# Fitting a minibinder to the acidic and greasy surface of RuvC

A surface that mixes glutamates with valines and leucines makes conflicting demands on a binder. The nonpolar side chains favor being covered, while the carboxylates are costly to take out of water unless they receive a hydrogen bond or a positive charge in return. That is the problem at this site on RuvC, a crossover junction endodeoxyribonuclease from Planctomycetota.

The target sequence is: MGTQVVTARPGSASCILGIDPGLNTTGYAVISREGPRLCLREAGVIKSRRSDTLPERLREIHVGLSEVFAVHAVDLMALEQLFSHYDRPRTAILMGHARGVICLAAASAGVPVEHYEPTRVKKVMTGNGRAPKSQIQLAVKMQLNLQSVPEPADVADAMAISLCGHYLANNPIDQALA

The starting minibinder, 74 residues long, is: MSDEEEKRRLLAELEELLREAERGDTQEIRIGKRKVKSRLGELDPEFARVLTFHPTTPGFEPKDSARDVLEAAR

Computed backbone of the complex, before any changes:
């Protein structure tokens, strides 16, 4: 298929930063590929205080991501795409601000961004686009050989998003299963 | 031999950064702790496993993981 030009070159995406965006709490996970293995390098949350002004909260997100980029040679940011609802336009606007500063941080670091819908992440991770959260968390634990299910949920979600990025940007999982 | 010397130096640096963080966990200190842990994980998979062991909590930040790395080195 000569149309693979639409996707990023798979061999260059060996370290993927997964992001579960949120103005109050942004989850992140840095997962790298070492041969056939996927290794968790760092995971956590970047918090902003609801009592701070919007610019201060956005700065906290940018600073937190800048610190991650200063340490890890990230090849790709995998960012979860969220649907907006007309019922909650203020919430959608605030999420847009958070996603905007996250994209800015990636661009400032020279890191391309891929967007994944939640159902796509679930489908890639489990084969079921409507998989329950517990099934996603178990898949993350197993694939990263963790001692326990990751907490808080924002971190587990970020890990799932990064793993999804590894599967979609690279095709080694499909080849290993074949 | 030089890998063991470098690991020893990095562990000492991590301990100092943890001590400095007690007086204020500044951005420079947070970046430094992350860099040291990342380098240790590259040199020795056992340090990488310790970091992976504690990926999940808000308190997992380099401070918590860094203490686990020092403990594993003993």

All structures and binding outcomes here are computed predictions, with nothing measured in the lab. Each variant is built on the best design so far, and residues belong to the binder unless labelled as the target's.

## Helix 3 and the following loop

The first variant changes proline 55 to tyrosine, threonine 57 to serine and aspartate 64 to glutamate, and it ranks worse than the start. Originally, Pro55 in helix 3 only grazes the target's Ala43, Gly44 and Val155, while Thr57 and Asp64 have no lasting contact. The variant cannot be placed reliably on the target, so what the larger ring does here is unknown.

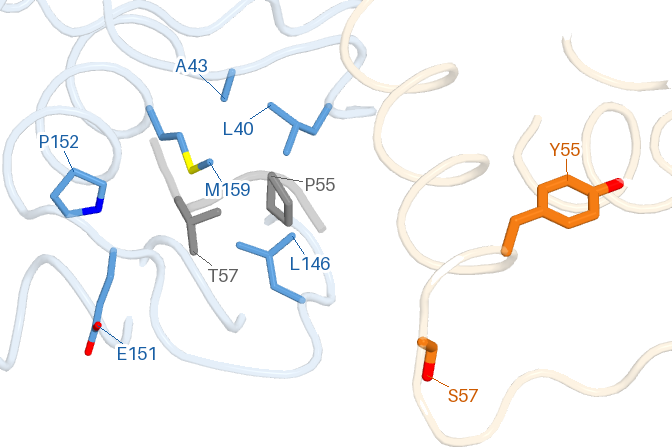
Threonine 57 to serine and proline 55 to tyrosine, overlaid on the earlier pose near target Leu40, Ala43 and Glu151, with old side chains gray, new ones orange and target residues blue. Throughout, dashed lines are the polar contacts of just the one model drawn; the text counts only contacts that most of the models share.

Swapping lysine 35 to aspartate, proline 58 to glycine and phenylalanine 60 to leucine gives a design predicted to bind worse. Lys35 in helix 2 had rested against target Val71, and Pro58 had brushed target Val45, with Phe60 making no steady contact. No dependable pose emerges. Aspartate lacks lysine's long hydrocarbon stem, and glycine loosens a loop, so either could contribute.

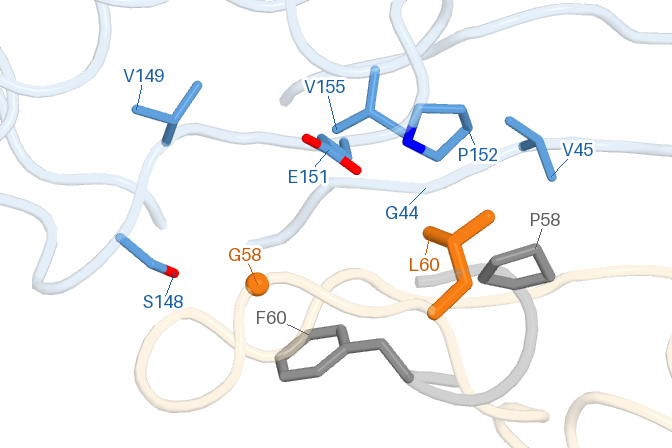
Phenylalanine 60 to leucine and proline 58 to glycine, with target Val45, Glu151 and Pro152.

## Helix 2 and the target's glutamates

With glutamine 27 to arginine, arginine 34 to tyrosine and threonine 57 to histidine, the binder underperforms in silico. In the starting design, Gln27 hydrogen-bonds to target Glu67, and Arg34 forms salt bridges with target Glu42 and Glu67 while leaning on target Val71. The new arrangement is uncertain, but tyrosine cannot supply the positive charge that suits a position between carboxylates.

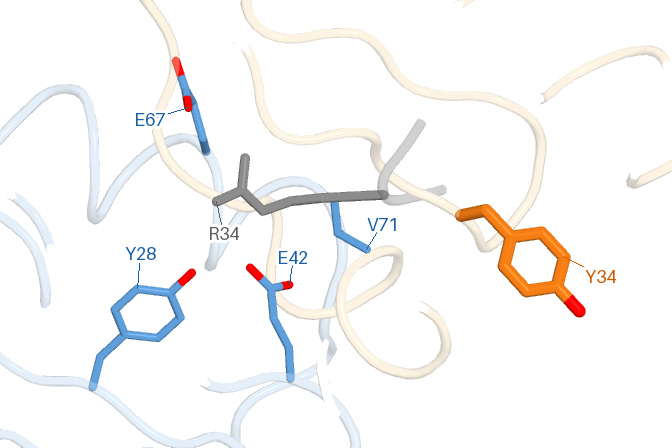
Arginine 34 to tyrosine, superimposed on the earlier pose beside target Glu42, Glu67 and Val71.

Next come arginine 34 to isoleucine, phenylalanine 60 to methionine and glutamate 61 to methionine, which together rank worse. Neither loop residue had a stable partner on the target, making the loss of Arg34's salt bridges the likelier cause, though there is no trustworthy pose to check. Isoleucine might cover a valine, but it offers glutamates nothing.

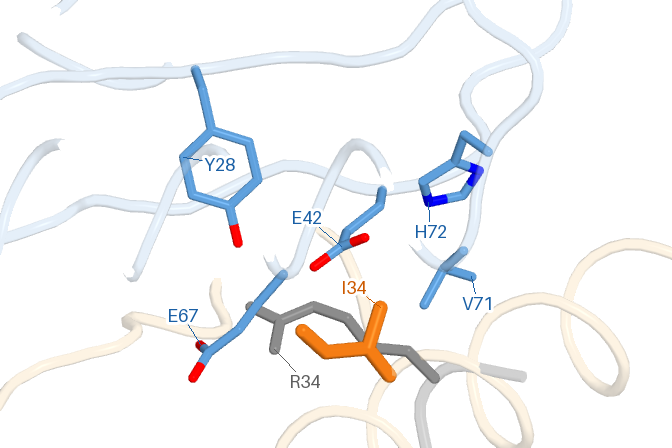
Arginine 34 to isoleucine, among target Tyr28, Glu42, Glu67 and Val71.

The modelled interface deteriorates on changing arginine 30 to tryptophan, isoleucine 31 to glutamine and phenylalanine 53 to leucine. Arg30 had paired with target Glu67, Ile31 had lain against target Glu67 and Ala70, and Phe53 in helix 3 had touched target Gln147. The binder's position becomes unclear, perhaps because helix 2 gives up both a charge and a nonpolar contact.

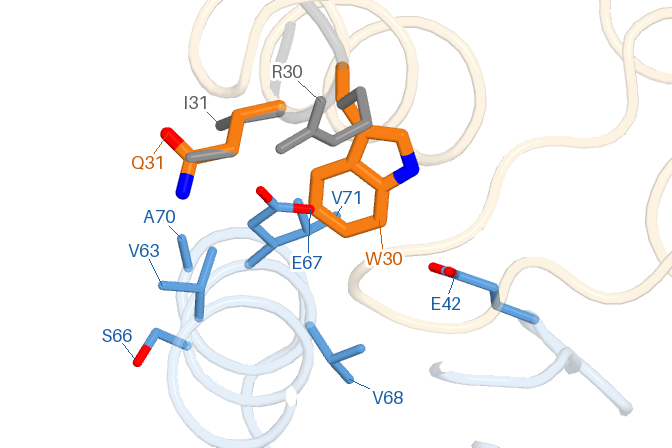
Isoleucine 31 to glutamine and arginine 30 to tryptophan, laid onto the earlier pose near target Glu67 and Ala70.

## Across helices 2 and 3

A variant with glutamine 27 to methionine, proline 55 to methionine and glutamate 61 to methionine is predicted to bind worse. Methionine is about the size of glutamine but cannot donate its hydrogen bond to target Glu67. Pro55 and Glu61 had little or no contact to lose, and without a reliable pose the effects remain unresolved.

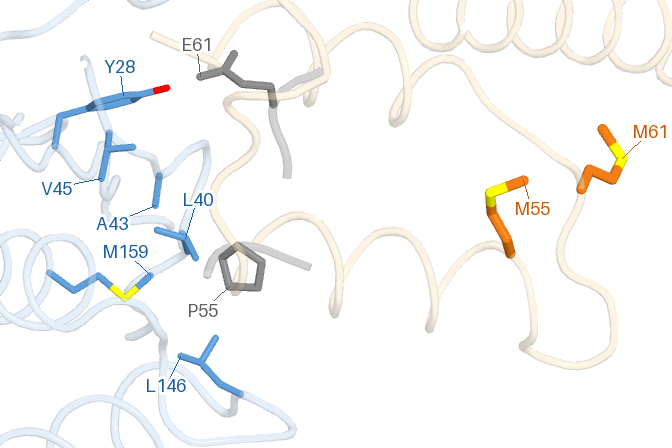
Proline 55 to methionine and glutamate 61 to methionine, placed on the earlier pose with target Leu40, Ala43 and Val45.

Changing arginine 30 to tyrosine, lysine 35 to glutamine and proline 55 to methionine also ranks worse. The salt bridge from Arg30 to target Glu67 is no longer possible, and the lysine that covered target Val71 is replaced. No clear binding mode is found. Taking positive charge from a helix that faces an acidic patch is a plausible cause.

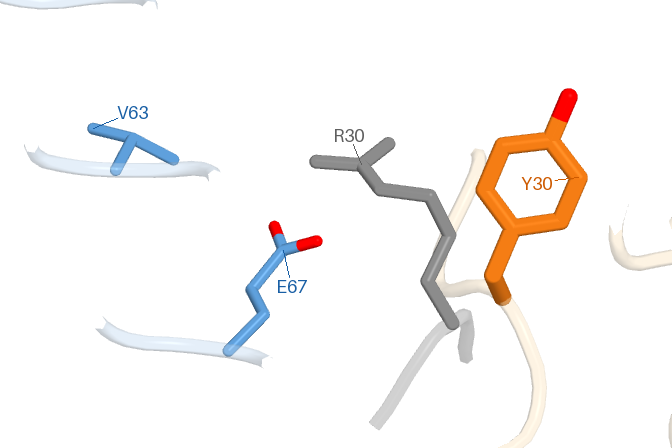
Arginine 30 to tyrosine, overlaid on the earlier pose beside target Val63 and Glu67.

The combination of arginine 30 to lysine, threonine 52 to phenylalanine and glutamate 61 to isoleucine underperforms in silico. Lysine keeps the charge that faced target Glu67, though with less reach and a different hydrogen-bonding geometry. Phenylalanine adds bulk where Thr52 met target Leu40. Either might disturb the fit, but the placement is too uncertain to tell, and the start remains the best design so far.

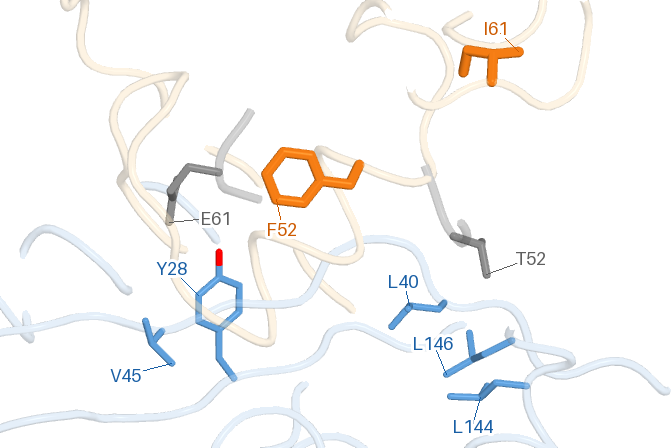
Threonine 52 to phenylalanine and glutamate 61 to isoleucine, set on the earlier pose near target Leu40, Val45 and Leu146.

## The target's strand and its neighboring loop

With lysine 33 to methionine, proline 55 to tyrosine and glycine 59 to proline, the design ranks far better. Where proline only skimmed the surface, Tyr55 lies along the target strand made by Leu40, Arg41, Glu42 and Ala43. A broad ring with a polar tip seems well suited to that mixed stretch. The binder also shifts, bringing Thr56 against target Leu146 and Pro58 against target Glu151, while the backbones of Thr56 and target Glu151 form a hydrogen bond. Thr52 leaves target Leu40, and Arg34 loses its packing with target Glu42 but keeps the salt bridge.

Tyrosine cannot take sole credit, since it also appeared in the first variant, which ranked worse. Met33 and Pro59 have no steady target contact, though proline may help by stiffening the loop. All three swaps are carried forward.

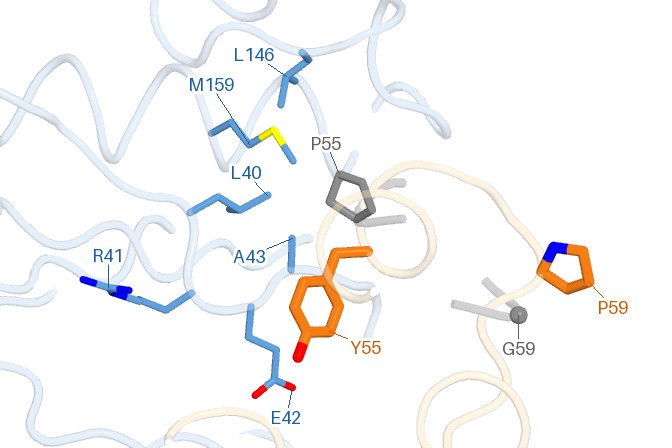
Proline 55 to tyrosine and glycine 59 to proline, with target Leu40, Arg41, Glu42 and Ala43.

On this new background, threonine 56 to leucine, threonine 57 to glutamate and lysine 63 to glutamate give a design predicted to bind far worse. The contacts do not explain it. Leu56 keeps threonine's packing with target Leu146 and Pro150, along with the backbone hydrogen bond. Position 57 touches the target only lightly before and after, and position 63 stays uninvolved. One possibility is repulsion, as the binder becomes more negative and Glu57 sits near target Glu151.

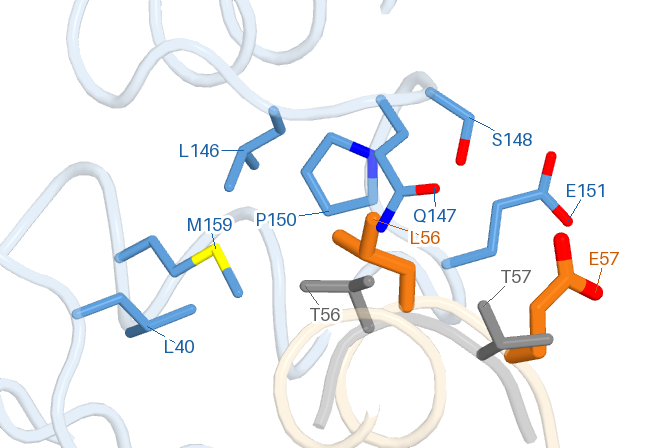
Threonine 56 to leucine and threonine 57 to glutamate, beside target Leu146, Pro150 and Glu151.

## Along helix 2

Swapping arginine 34 to leucine, lysine 35 to isoleucine and the binder's own glutamate 42 to arginine makes the modelled interface deteriorate sharply. Arg34 and Lys35 had both covered target Val71, while binder Glu42 had only a glancing contact with target Arg41. No convincing pose remains. Like tyrosine and isoleucine before it, leucine at position 34 cannot form salt bridges with target Glu42 and Glu67, which suggests that nonpolar bulk is no substitute for the charge.

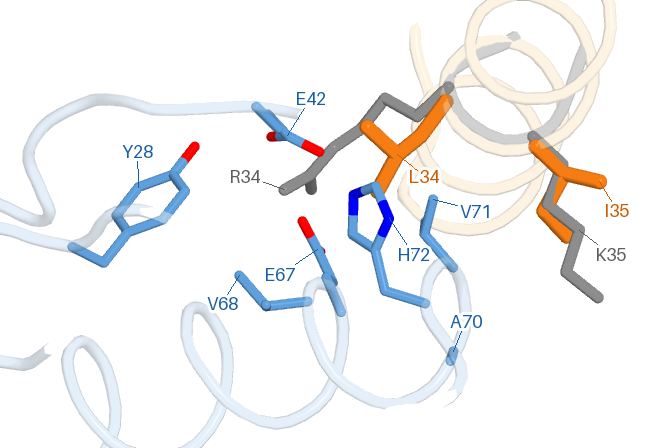
Arginine 34 to leucine and lysine 35 to isoleucine, superimposed on the earlier pose near target Glu42, Glu67 and Val71.

## Around Tyr55 and Thr56

The variant with phenylalanine 53 to tyrosine, tyrosine 55 to proline and proline 58 to lysine ranks far worse. Position 55 loses its hold on the target strand, position 58 leaves target Glu151, and Tyr53 merely grazes target Gln147 and Ser148. As the binder shifts, Thr56 comes away from target Leu146 and Pro150, and Gln27 loses its hydrogen bond. Added packing around target Glu67 and a salt bridge from binder Glu42 to target Arg41 do not compensate. This fits an anchoring role for Tyr55 and Pro58 without separating them.

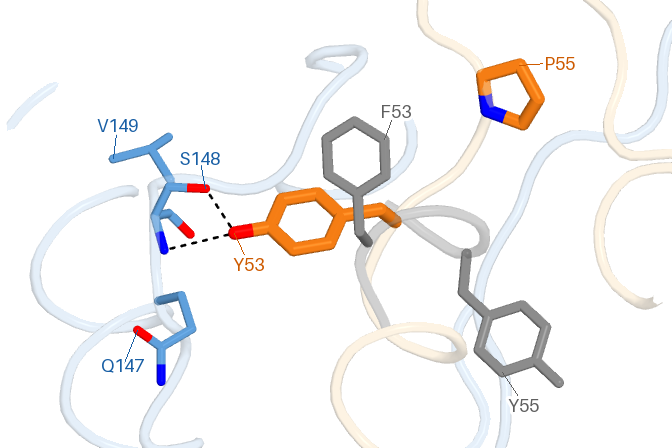
Tyrosine 55 to proline and phenylalanine 53 to tyrosine, with the old binder laid onto the new pose near target Gln147, Ser148 and Val149.

After changing glutamine 27 to arginine, threonine 56 to phenylalanine and proline 58 to arginine, the binder underperforms in silico by a wide margin. Phe56 reaches more nonpolar surface, adding target Leu40 and Met159, but the backbone hydrogen bond to target Glu151 disappears. Arg58 hardly engages that glutamate, and Tyr55 loses target Arg41. Arg27 still lies against target Glu67 but hydrogen-bonds to target Ser66 instead. The bulky ring may gain its packing at the cost of a close backbone fit.

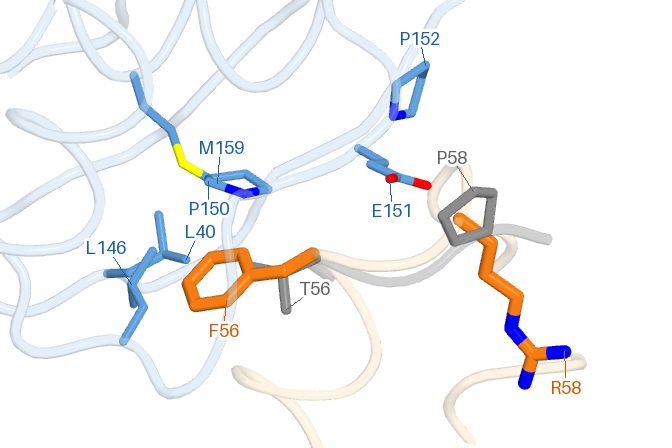
Threonine 56 to phenylalanine and proline 58 to arginine, with target Leu40, Leu146, Glu151 and Met159.

## The outskirts of the interface

Methionine 33 to leucine, glutamate 61 to aspartate and lysine 63 to methionine yield a design predicted to bind better. None of these positions holds a steady target contact before or after, so the effect is probably indirect. Elsewhere, Phe60 settles onto target Val45, and Arg34 adds packing to its salt bridge with target Glu67. The swaps near Phe60 may help the loop present its ring to the nonpolar valine. This becomes the best design so far.

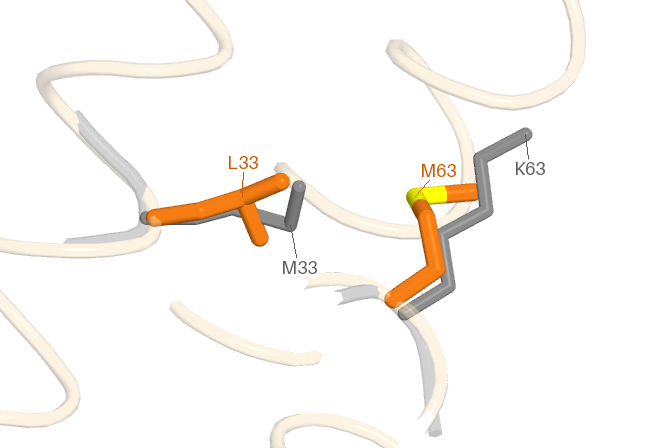
Methionine 33 to leucine and lysine 63 to methionine, with no target residue close enough to draw.

Changing aspartate 25 to serine, lysine 37 to leucine and aspartate 64 to glutamate leaves the ranking about the same. Neither the old nor the new side chains engage the target, and changes elsewhere appear to cancel. Tyr55 gains contact with target Leu40 and a hydrogen bond to the backbone of target Arg41. Meanwhile, Phe60 trades target Gly44 and Val45 for target Glu42, and Arg34 loses its packing with target Glu67. These swaps are not kept.

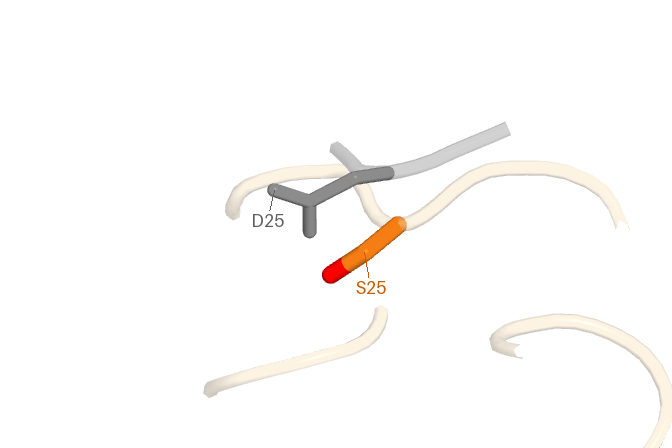
Aspartate 25 to serine, with no target residue near enough to show.

## What this target wants

The best design overall ranks far better than the start and has a confidently predicted interface. It carries Leu33, Tyr55, Pro59, Asp61 and Met63.

Its sequence is: MSDEEEKRRLLAELEELLREAERGDTQEIRIGLRKVKSRLGELDPEFARVLTFHYTTPPFDPMDSARDVLEAAR

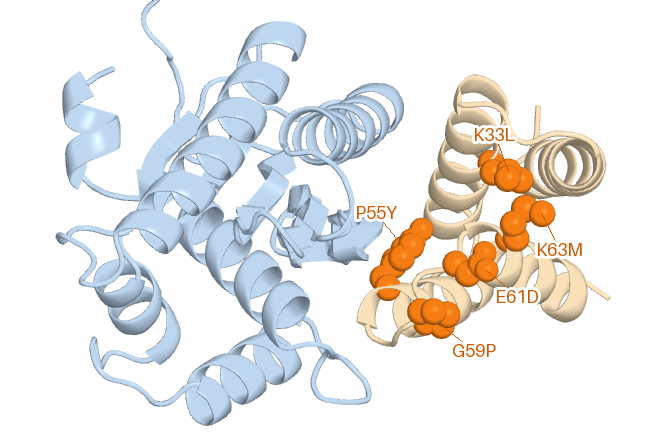
The whole final complex, with the target pale blue, the binder pale orange and side chains that differ from the start as orange spheres.

On helix 2, the predictions favor long, positively charged side chains facing the acids: Arg30 toward target Glu67, and Arg34 between target Glu42 and Glu67. Around them, Gln27 rests against target Glu67, while Ile31 and Lys35 supply hydrocarbon surface for target Ala70 and Val71.

On helix 3 and its loop, they favor aromatic Tyr55 along the target strand and compact Thr56 against target Leu146 and Pro150, with its backbone bonded to target Glu151. Rigid Pro58 sits on target Glu151 and Pro152, and nonpolar Phe60 covers target Gly44, Val45, Pro152 and Val155.

Because the swaps always came in groups, these preferences are inferences. The predictions argue against stripping the arginines from helix 2, adding negative charge near target Glu151, replacing Pro58 with a long basic side chain, or gaining bulk at position 56 at the expense of its backbone hydrogen bond.